Fitting a nanobody to a TRAM domain-containing protein

How does a binder cover a surface where oily and polar groups lie side by side? This site, on a TRAM domain-containing protein from Hyphomicrobiales, mixes aromatic rings and leucines, which favor burial, with asparagines and arginines, which need hydrogen-bond partners or water. The binder is a nanobody, numbered sequentially along its chain, as is the target. All structures and outcomes here are computed, with effects on binding inferred from modelled complexes rather than measured.

Target sequence: MTFNNSPMIGEVIRLTPNGAVIRPEGLATNRGNFAHNSCFLHGKAEVGAVVEFTPYRTPNRRHLALNVRVLTVEQVEARRCLG

Starting nanobody: QVQLVESGGGLVQAGGSLRLSCAASGATGNIIYYTWFRQAPGKEREFVAAVLVVDGMPTYLPSVKGRFTISRDNAKNTVYLQMSSLKPEDTAVYYCGGLVLDPDGGGGVSHYWGQGTQVTVSS

Computed backbone of the complex, before any changes:
Amino acid sequence: MTFNNSPMIGEVIRLTPNGAVIRPEGLATNRGNFAHNSCFLHGKAEVGAVVEFTPYRTPNRRHLALNVRVLTVEQVEARRCLG
Amino acid sequence: QVQLVESGGGLVQAGGSLRLSCAASGATGNIIYYTWFRQAPGKEREFVAAVLVVDGMPTYLPSVKGRFTISRDNAKNTVYLQMSSLKPEDTAVYYCGGLVLDPDGGGGVSHYWGQGTQVTVSS
């Protein structure tokens, strides 16, 4: 079975020395996805930043965030306009 | 532990092409994600391209999309950046990065950089 790696939207909820923890939107879950600093393609990690990211689940079921892009207010609004 | 070594940089005229290579050695079976970044003097490091190993899906900086192609040779543990239609603003040191699952399977990750390779595009 292939795990779905389609991009998701989330919010940075905590910073760590090596990266950030991102809470995905639209999932009923308390778990965060960890983004290493090297996975930020655009923008700076700040608590409260809204990001687009590619989810990745490791073999031991930990959740990472790759290809992280910090979105502008306009980009967030554009992605939520269907709602 | 993983080592990454870039090669293929050089001097090229605008409009020209170069192919960069990033050879990985060591515990390469745990690399899940490769990146290319670049840094010009006096500027911040800039993302160029990435590839996710599991599905080969590439991601590009918008200004290089259509001109640069990231690819991988599974048999050689080597990532390439094919650069075409080069412009003076592409002048930079190009760095290969690799995100590696820790070998004990504990879910941690480590990141490794290569030494960089200089690309200079003259007009």
């Amino acid at each position: 079975m292939t795990f779905n790696n389609s991009p998701m939207i989330g919010e940075v909820i905590r910073l760590t020395p090596n990266g950030a923890v991102i809470r995905p939107e639209g999932l009923a879950t308390n778990r965060g996805n960890f983004a290493h600093n090297s996975c930020f393609l655009h923008g700076k990690a700040e608590v409260g930043a809204v990001v687009e990211f590619t989810p990745y689940r490791t073999p031991n079921r930990r959740h990472l965030a790759l290809n992280v892009r910090v979105l502008t207010v306009e980009q967030v609004e554009a992605r939520r306009c269907l709602g | 532990q993983v080592q990454l070594v870039e090669s293929g940089g050089g001097l090229v005229q605008a409009g020209g092409s170069l192919r960069l290579s990033c050879a990985a050695s060591g515990a390469t079976g745990n690399i899940i994600y490769y990146t290319w970044f670049r840094q010009a003097p006096g500027k911040e490091r800039e993302f160029v391209a990435a590839v996710l190993v599991v599905d080969g899906m590439p991601t590009y900086l918008p200004s290089v999309k259509g001109r640069f192609t990231i690819s991988r040779d599974n048999a050689k543990n080597t990532v390439y950046l094919q650069m075409s239609s080069l412009k003076p603003e592409d002048t930079a040191v190009y760095y290969c990065g690799g995100l590696v699952l820790d070998p004990d399977g504990g879910g941690g990750v480590s990141h490794y950089w290569g030494q960089g390779t200089q690309v200079t595009v003259s007009s």

Each candidate makes one substitution in the current lead, the best design so far, and is compared with it.

What happens on changing the binder's tyrosine 33 to tryptophan? The candidate ranks far lower. Tyr33, in CDR1, rests against the target's Cys39, Leu66 and Asn67 and hydrogen-bonds to Asn67, including its backbone. Tryptophan is bulkier and lacks the hydroxyl, either of which may matter, but the model finds no reliable placement for this binder.

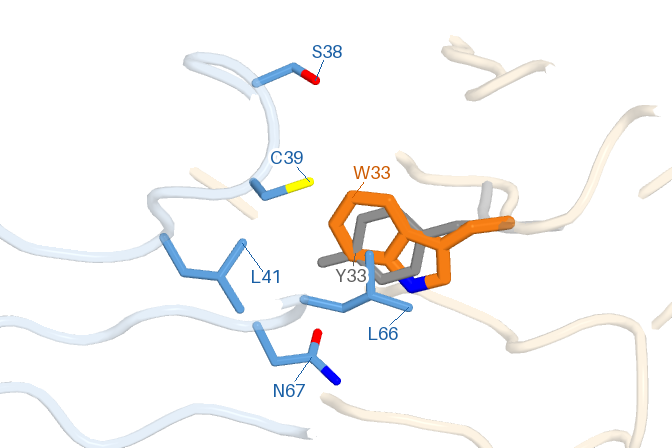
Tyrosine 33 to tryptophan near Cys39, Leu66 and Asn67, with the old side chain gray, the new one orange and target residues blue. Only one of the repeated predictions is pictured each time, with dashes for its possible hydrogen bonds; only those that persist from model to model count as bonds in the text.

How does valine 109 to asparagine fare in CDR3? It also ranks far lower. Val109 sits against the target's Phe34, His36 and Leu64, a largely nonpolar patch. The variant has no dependable pose, but an amide would plausibly give up water here without finding good partners.

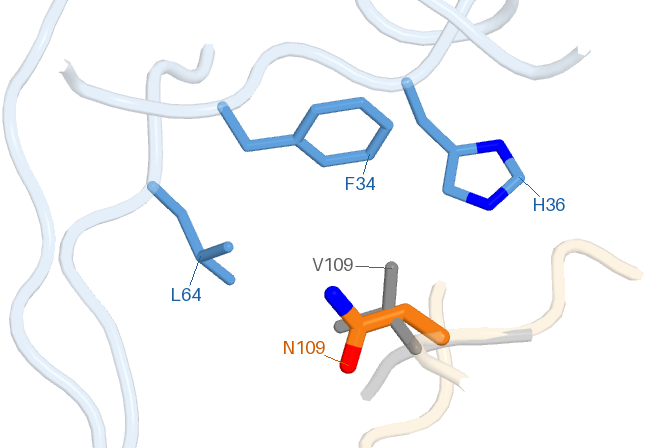
Valine 109 to asparagine beside the target's Phe34, His36 and Leu64.

And valine 109 to threonine? This ranks lower, though less severely. Threonine keeps valine's branched shape with a hydroxyl replacing a methyl, and it holds on to Leu64 while losing Phe34 and His36. Elsewhere, the binder's His111 gains a hydrogen bond to Ser38, and its Leu52 leaves Asn5. The patch appears to prefer a fully nonpolar partner.

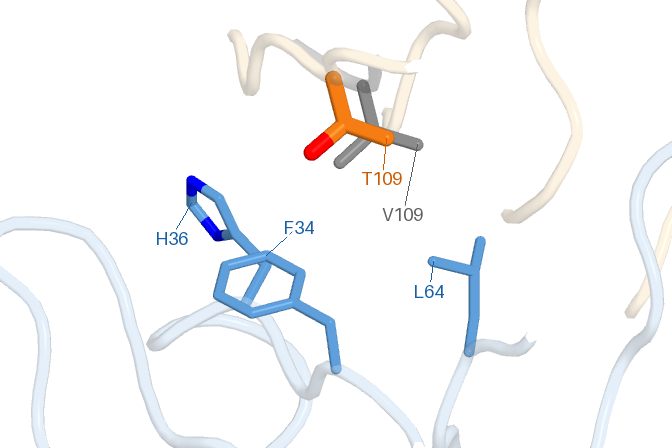
Valine 109 to threonine, with the target's Phe34, His36 and Leu64.

What does tyrosine 33 to glutamate do? The result ranks far lower, and the complex cannot be modelled with confidence. Glutamate offers no ring to cover Cys39 and Leu66, and its carboxylate cannot donate a hydrogen bond as tyrosine does, which may explain the drop.

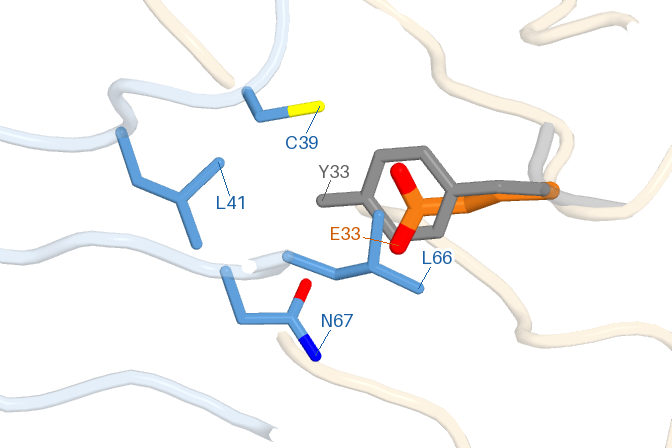
Tyrosine 33 to glutamate, laid onto the earlier design's pose near Cys39, Leu66 and Asn67.

What comes of glycine 105 to methionine? The rank is about the same, so the current lead stays. The backbone of Gly105, in CDR3, hydrogen-bonds to the target's Asn60, whereas methionine makes no lasting contact. The binder's framework Phe37 meets Ser38, and its Leu52 leaves Asn5. The Asn60 bond seems dispensable, or its loss is offset.

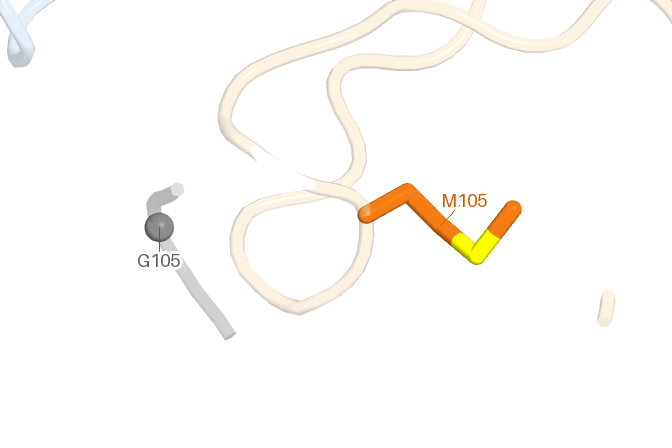
Glycine 105 to methionine, with the old binder laid onto the new pose and no target residue close enough to draw.

Does glycine 107 to asparagine make a difference? It ranks higher and becomes the current lead. Gly107 only skims the target's Asn60 and Arg62, asparagine only skims Arg62, and the binder's Leu52 again loses Asn5. These contacts do not explain the gain. One possibility is that asparagine limits the flexibility of this glycine-rich stretch of CDR3.

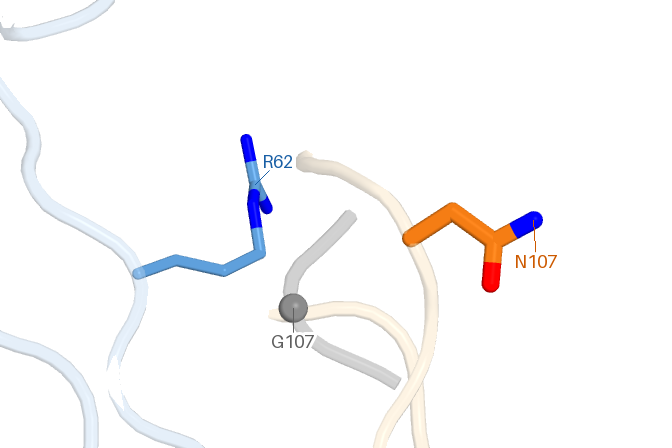
Glycine 107 to asparagine near the target's Arg62, with the old binder laid onto the new pose.

How does tyrosine 33 to tryptophan behave with Asn107 in place? It ranks lower than the current lead. This time a pose emerges, in which tryptophan keeps the contacts with Cys39, Leu66 and Asn67 but forms none of tyrosine's hydrogen bonds. Covering this surface is apparently only part of the job.

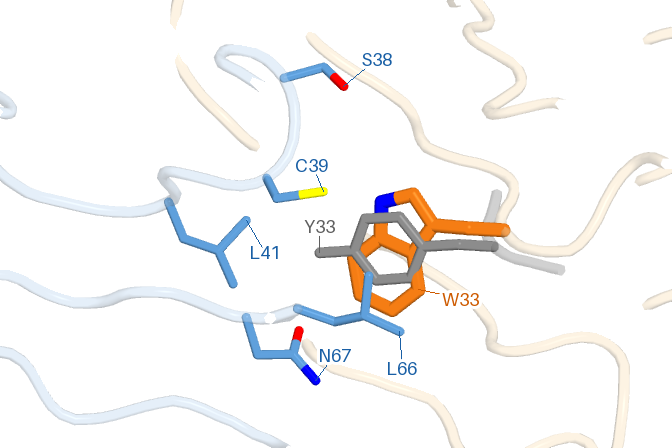
Tyrosine 33 to tryptophan in the Asn107 design, near the target's Cys39, Leu66 and Asn67.

What about histidine 111 to lysine? The candidate ranks far lower. His111, in CDR3, lies against the target's His36 and Ser38. A long, charged chain is probably a poor substitute for that compact ring, although no trustworthy pose is available to show why.

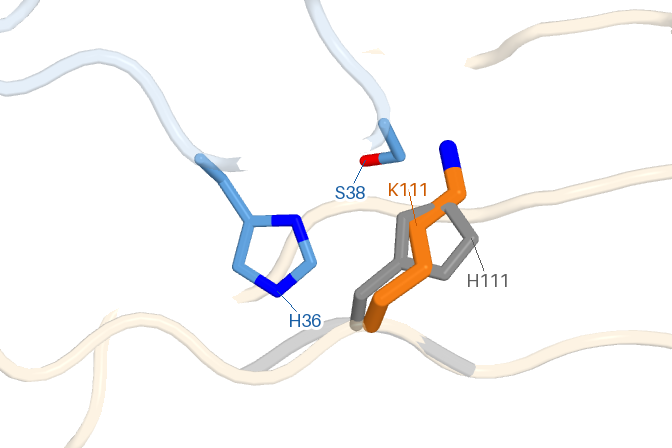
Histidine 111 to lysine beside the target's His36 and Ser38.

Where does valine 109 to tyrosine land? It ranks far lower, with no settled binding position. A large ring may simply not fit where valine meets Phe34, His36 and Leu64. Together with asparagine and threonine, this suggests the position needs a side chain that is both small and nonpolar.

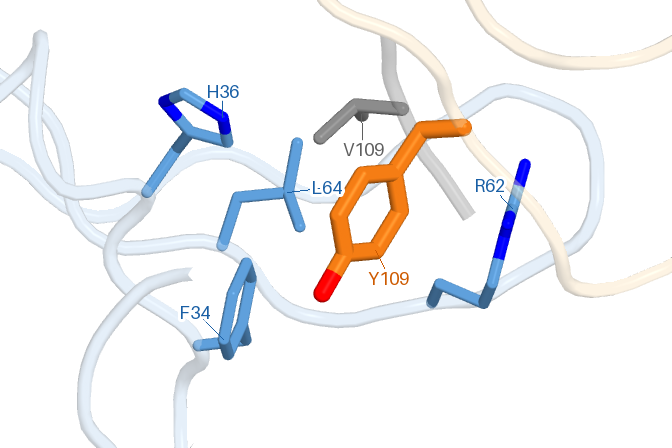
Valine 109 to tyrosine among the target's Phe34, His36, Arg62 and Leu64.

What follows from tyrosine 33 to arginine? It ranks level with the current lead and is not carried forward. Arginine gives up Cys39 but touches Leu66 and hydrogen-bonds to Asn67 and the backbone of Ser38. The binder's Phe37, Val54 and Thr59 also pick up the target's Ser38, Phe3 and Asn67, respectively. A long side chain with a hydrogen-bond donor at its tip seems able to stand in for tyrosine.

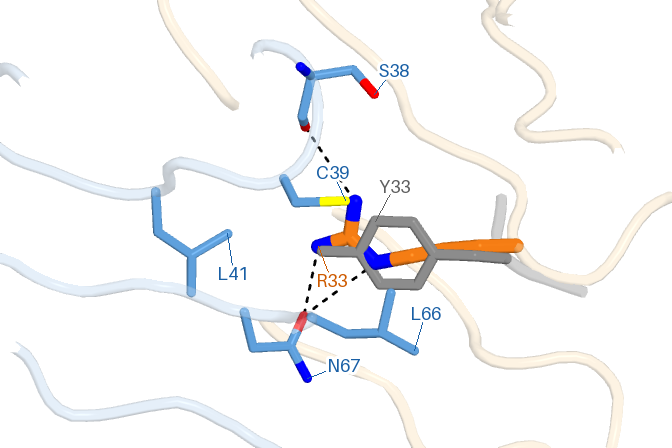
Tyrosine 33 to arginine near the target's Ser38, Leu66 and Asn67.

How is leucine 99 to methionine received? It ranks far lower. Leu99, in CDR3, contacts the target's His36. Methionine keeps that contact and reaches Cys39 as well, while the binder's Tyr33 loses its hydrogen bond to the Asn67 backbone. The longer chain may disturb Tyr33, which also lies against Cys39, so an added contact need not help.

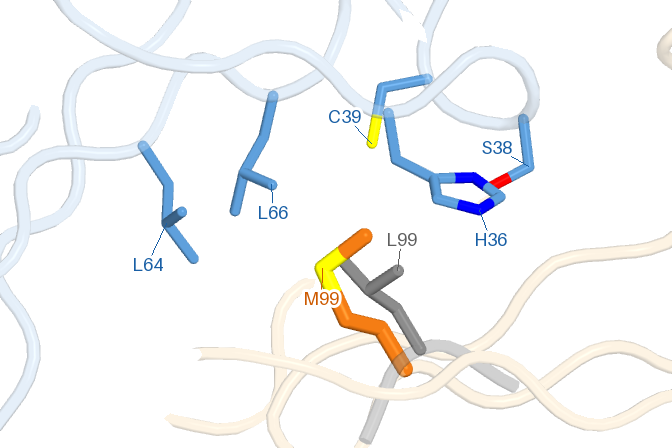
Leucine 99 to methionine near the target's His36 and Cys39.

What is the effect of tyrosine 33 to phenylalanine? The design ranks far lower and yields no convincing complex. Only the hydroxyl is removed, so this is the most direct sign that hydrogen bonding toward the target's Asn67 matters, beyond the ring's contact with Cys39 and Leu66.

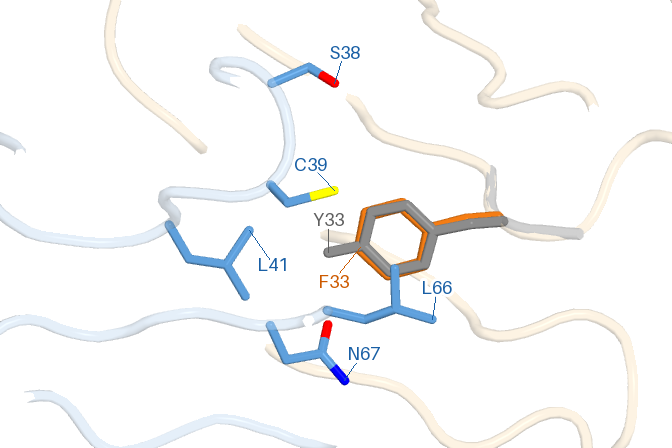
Tyrosine 33 to phenylalanine near the target's Cys39, Leu66 and Asn67.

And isoleucine 32 to valine, next door in CDR1? This ranks lower. Both residues touch the target's Tyr56, so the contacts alone leave the difference unexplained. Valine is one carbon shorter and may cover the ring less fully.

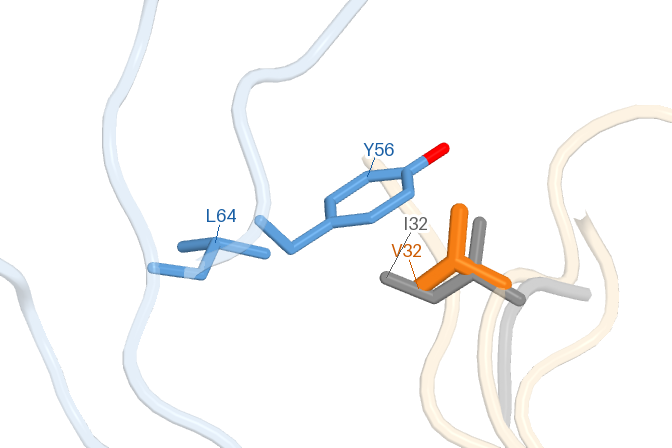
Isoleucine 32 to valine beside the target's Tyr56 and Leu64.

What does threonine 35 to proline bring? The candidate ranks lower. Either residue at this CDR1 position merely brushes the target's Ser38. The binder's Phe37 and Trp113 gain contact with that serine, but its Tyr33 loses the bond to the Asn67 backbone. Proline is rigid and has no backbone NH, so it may distort the segment that carries Tyr33.

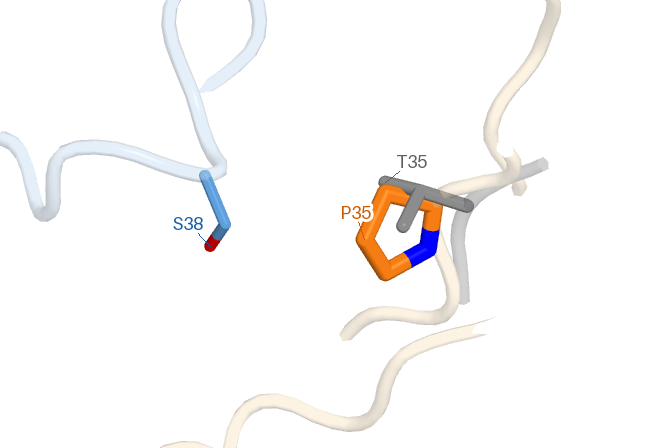
Threonine 35 to proline near the target's Ser38.

How does glycine 108 to tyrosine compare? The rank is essentially unchanged, and the current lead stays. Gly108, in CDR3, hardly reaches the target's Arg62, while tyrosine lies against it. Aromatic rings often pair well with arginine, but this contact brings no predicted benefit.

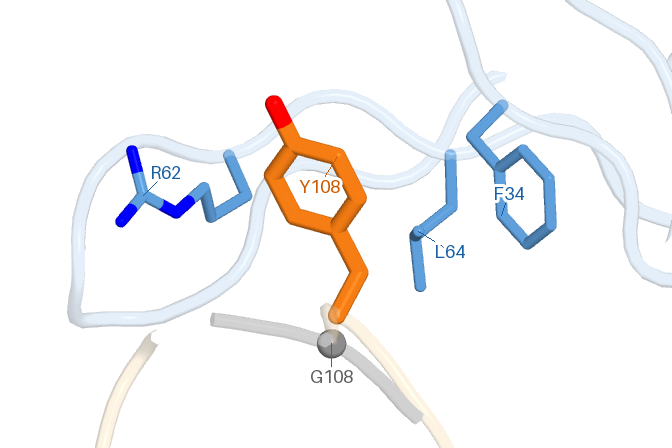
Glycine 108 to tyrosine near the target's Phe34, Arg62 and Leu64.

What results from glycine 106 to aspartate? It ranks higher and becomes the current lead. Gly106, in CDR3, by now only grazes the target's Asn60 and Arg62, whereas aspartate hydrogen-bonds to Asn18. The binder's Asn107 also settles against Phe34, while its Val109 loses His36. A carboxylate suits an asparagine's amide donor, and the new bond plausibly anchors the loop.

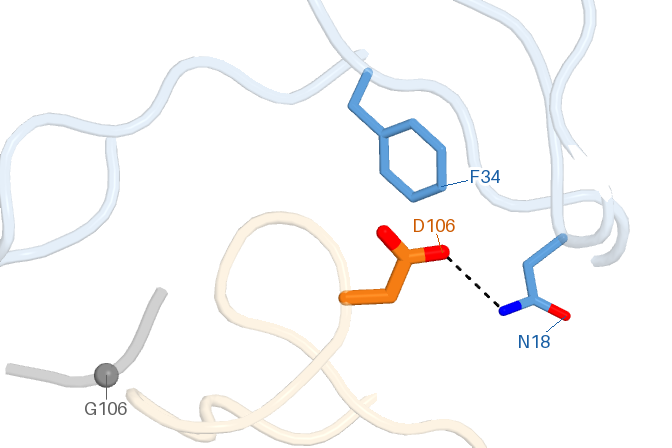
Glycine 106 to aspartate near the target's Asn18 and Phe34, with the old binder laid onto the new pose.

Which design is best overall? It carries glycine 107 to asparagine and glycine 106 to aspartate, and it ranks far higher than the start. Its predicted interface is moderately confident.

Final nanobody: QVQLVESGGGLVQAGGSLRLSCAASGATGNIIYYTWFRQAPGKEREFVAAVLVVDGMPTYLPSVKGRFTISRDNAKNTVYLQMSSLKPEDTAVYYCGGLVLDPDGDNGVSHYWGQGTQVTVSS

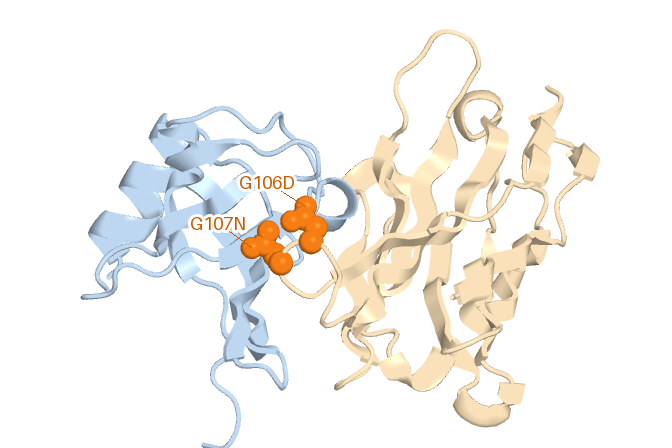
The whole final complex, with the target pale blue, the binder pale orange and the side chains that differ from the start as orange spheres.

What does this target want from a binder? The predictions favor a small, nonpolar valine at binder position 109 against the target's Phe34 and Leu64, and a long hydrogen-bond donor at 33, tyrosine or arginine, reaching past Leu66 to Asn67. They favor Leu99 and His111 beside the target's His36, and Ile32 against its Tyr56. The modelled gains come from short polar residues replacing CDR3 glycines, with Asp106 bonding to Asn18 and Asn107 meeting Phe34. The binder's Phe47 and Thr59 also touch Leu41, and its Leu101 touches Thr58 and Pro59, though their importance is untested.

The predictions argue against polar or bulky residues at 109, against phenylalanine, tryptophan or glutamate at 33, and against valine at 32, proline at 35, methionine at 99 and lysine at 111. Added bulk at 105 or 108 is tolerated but earns no predicted advantage.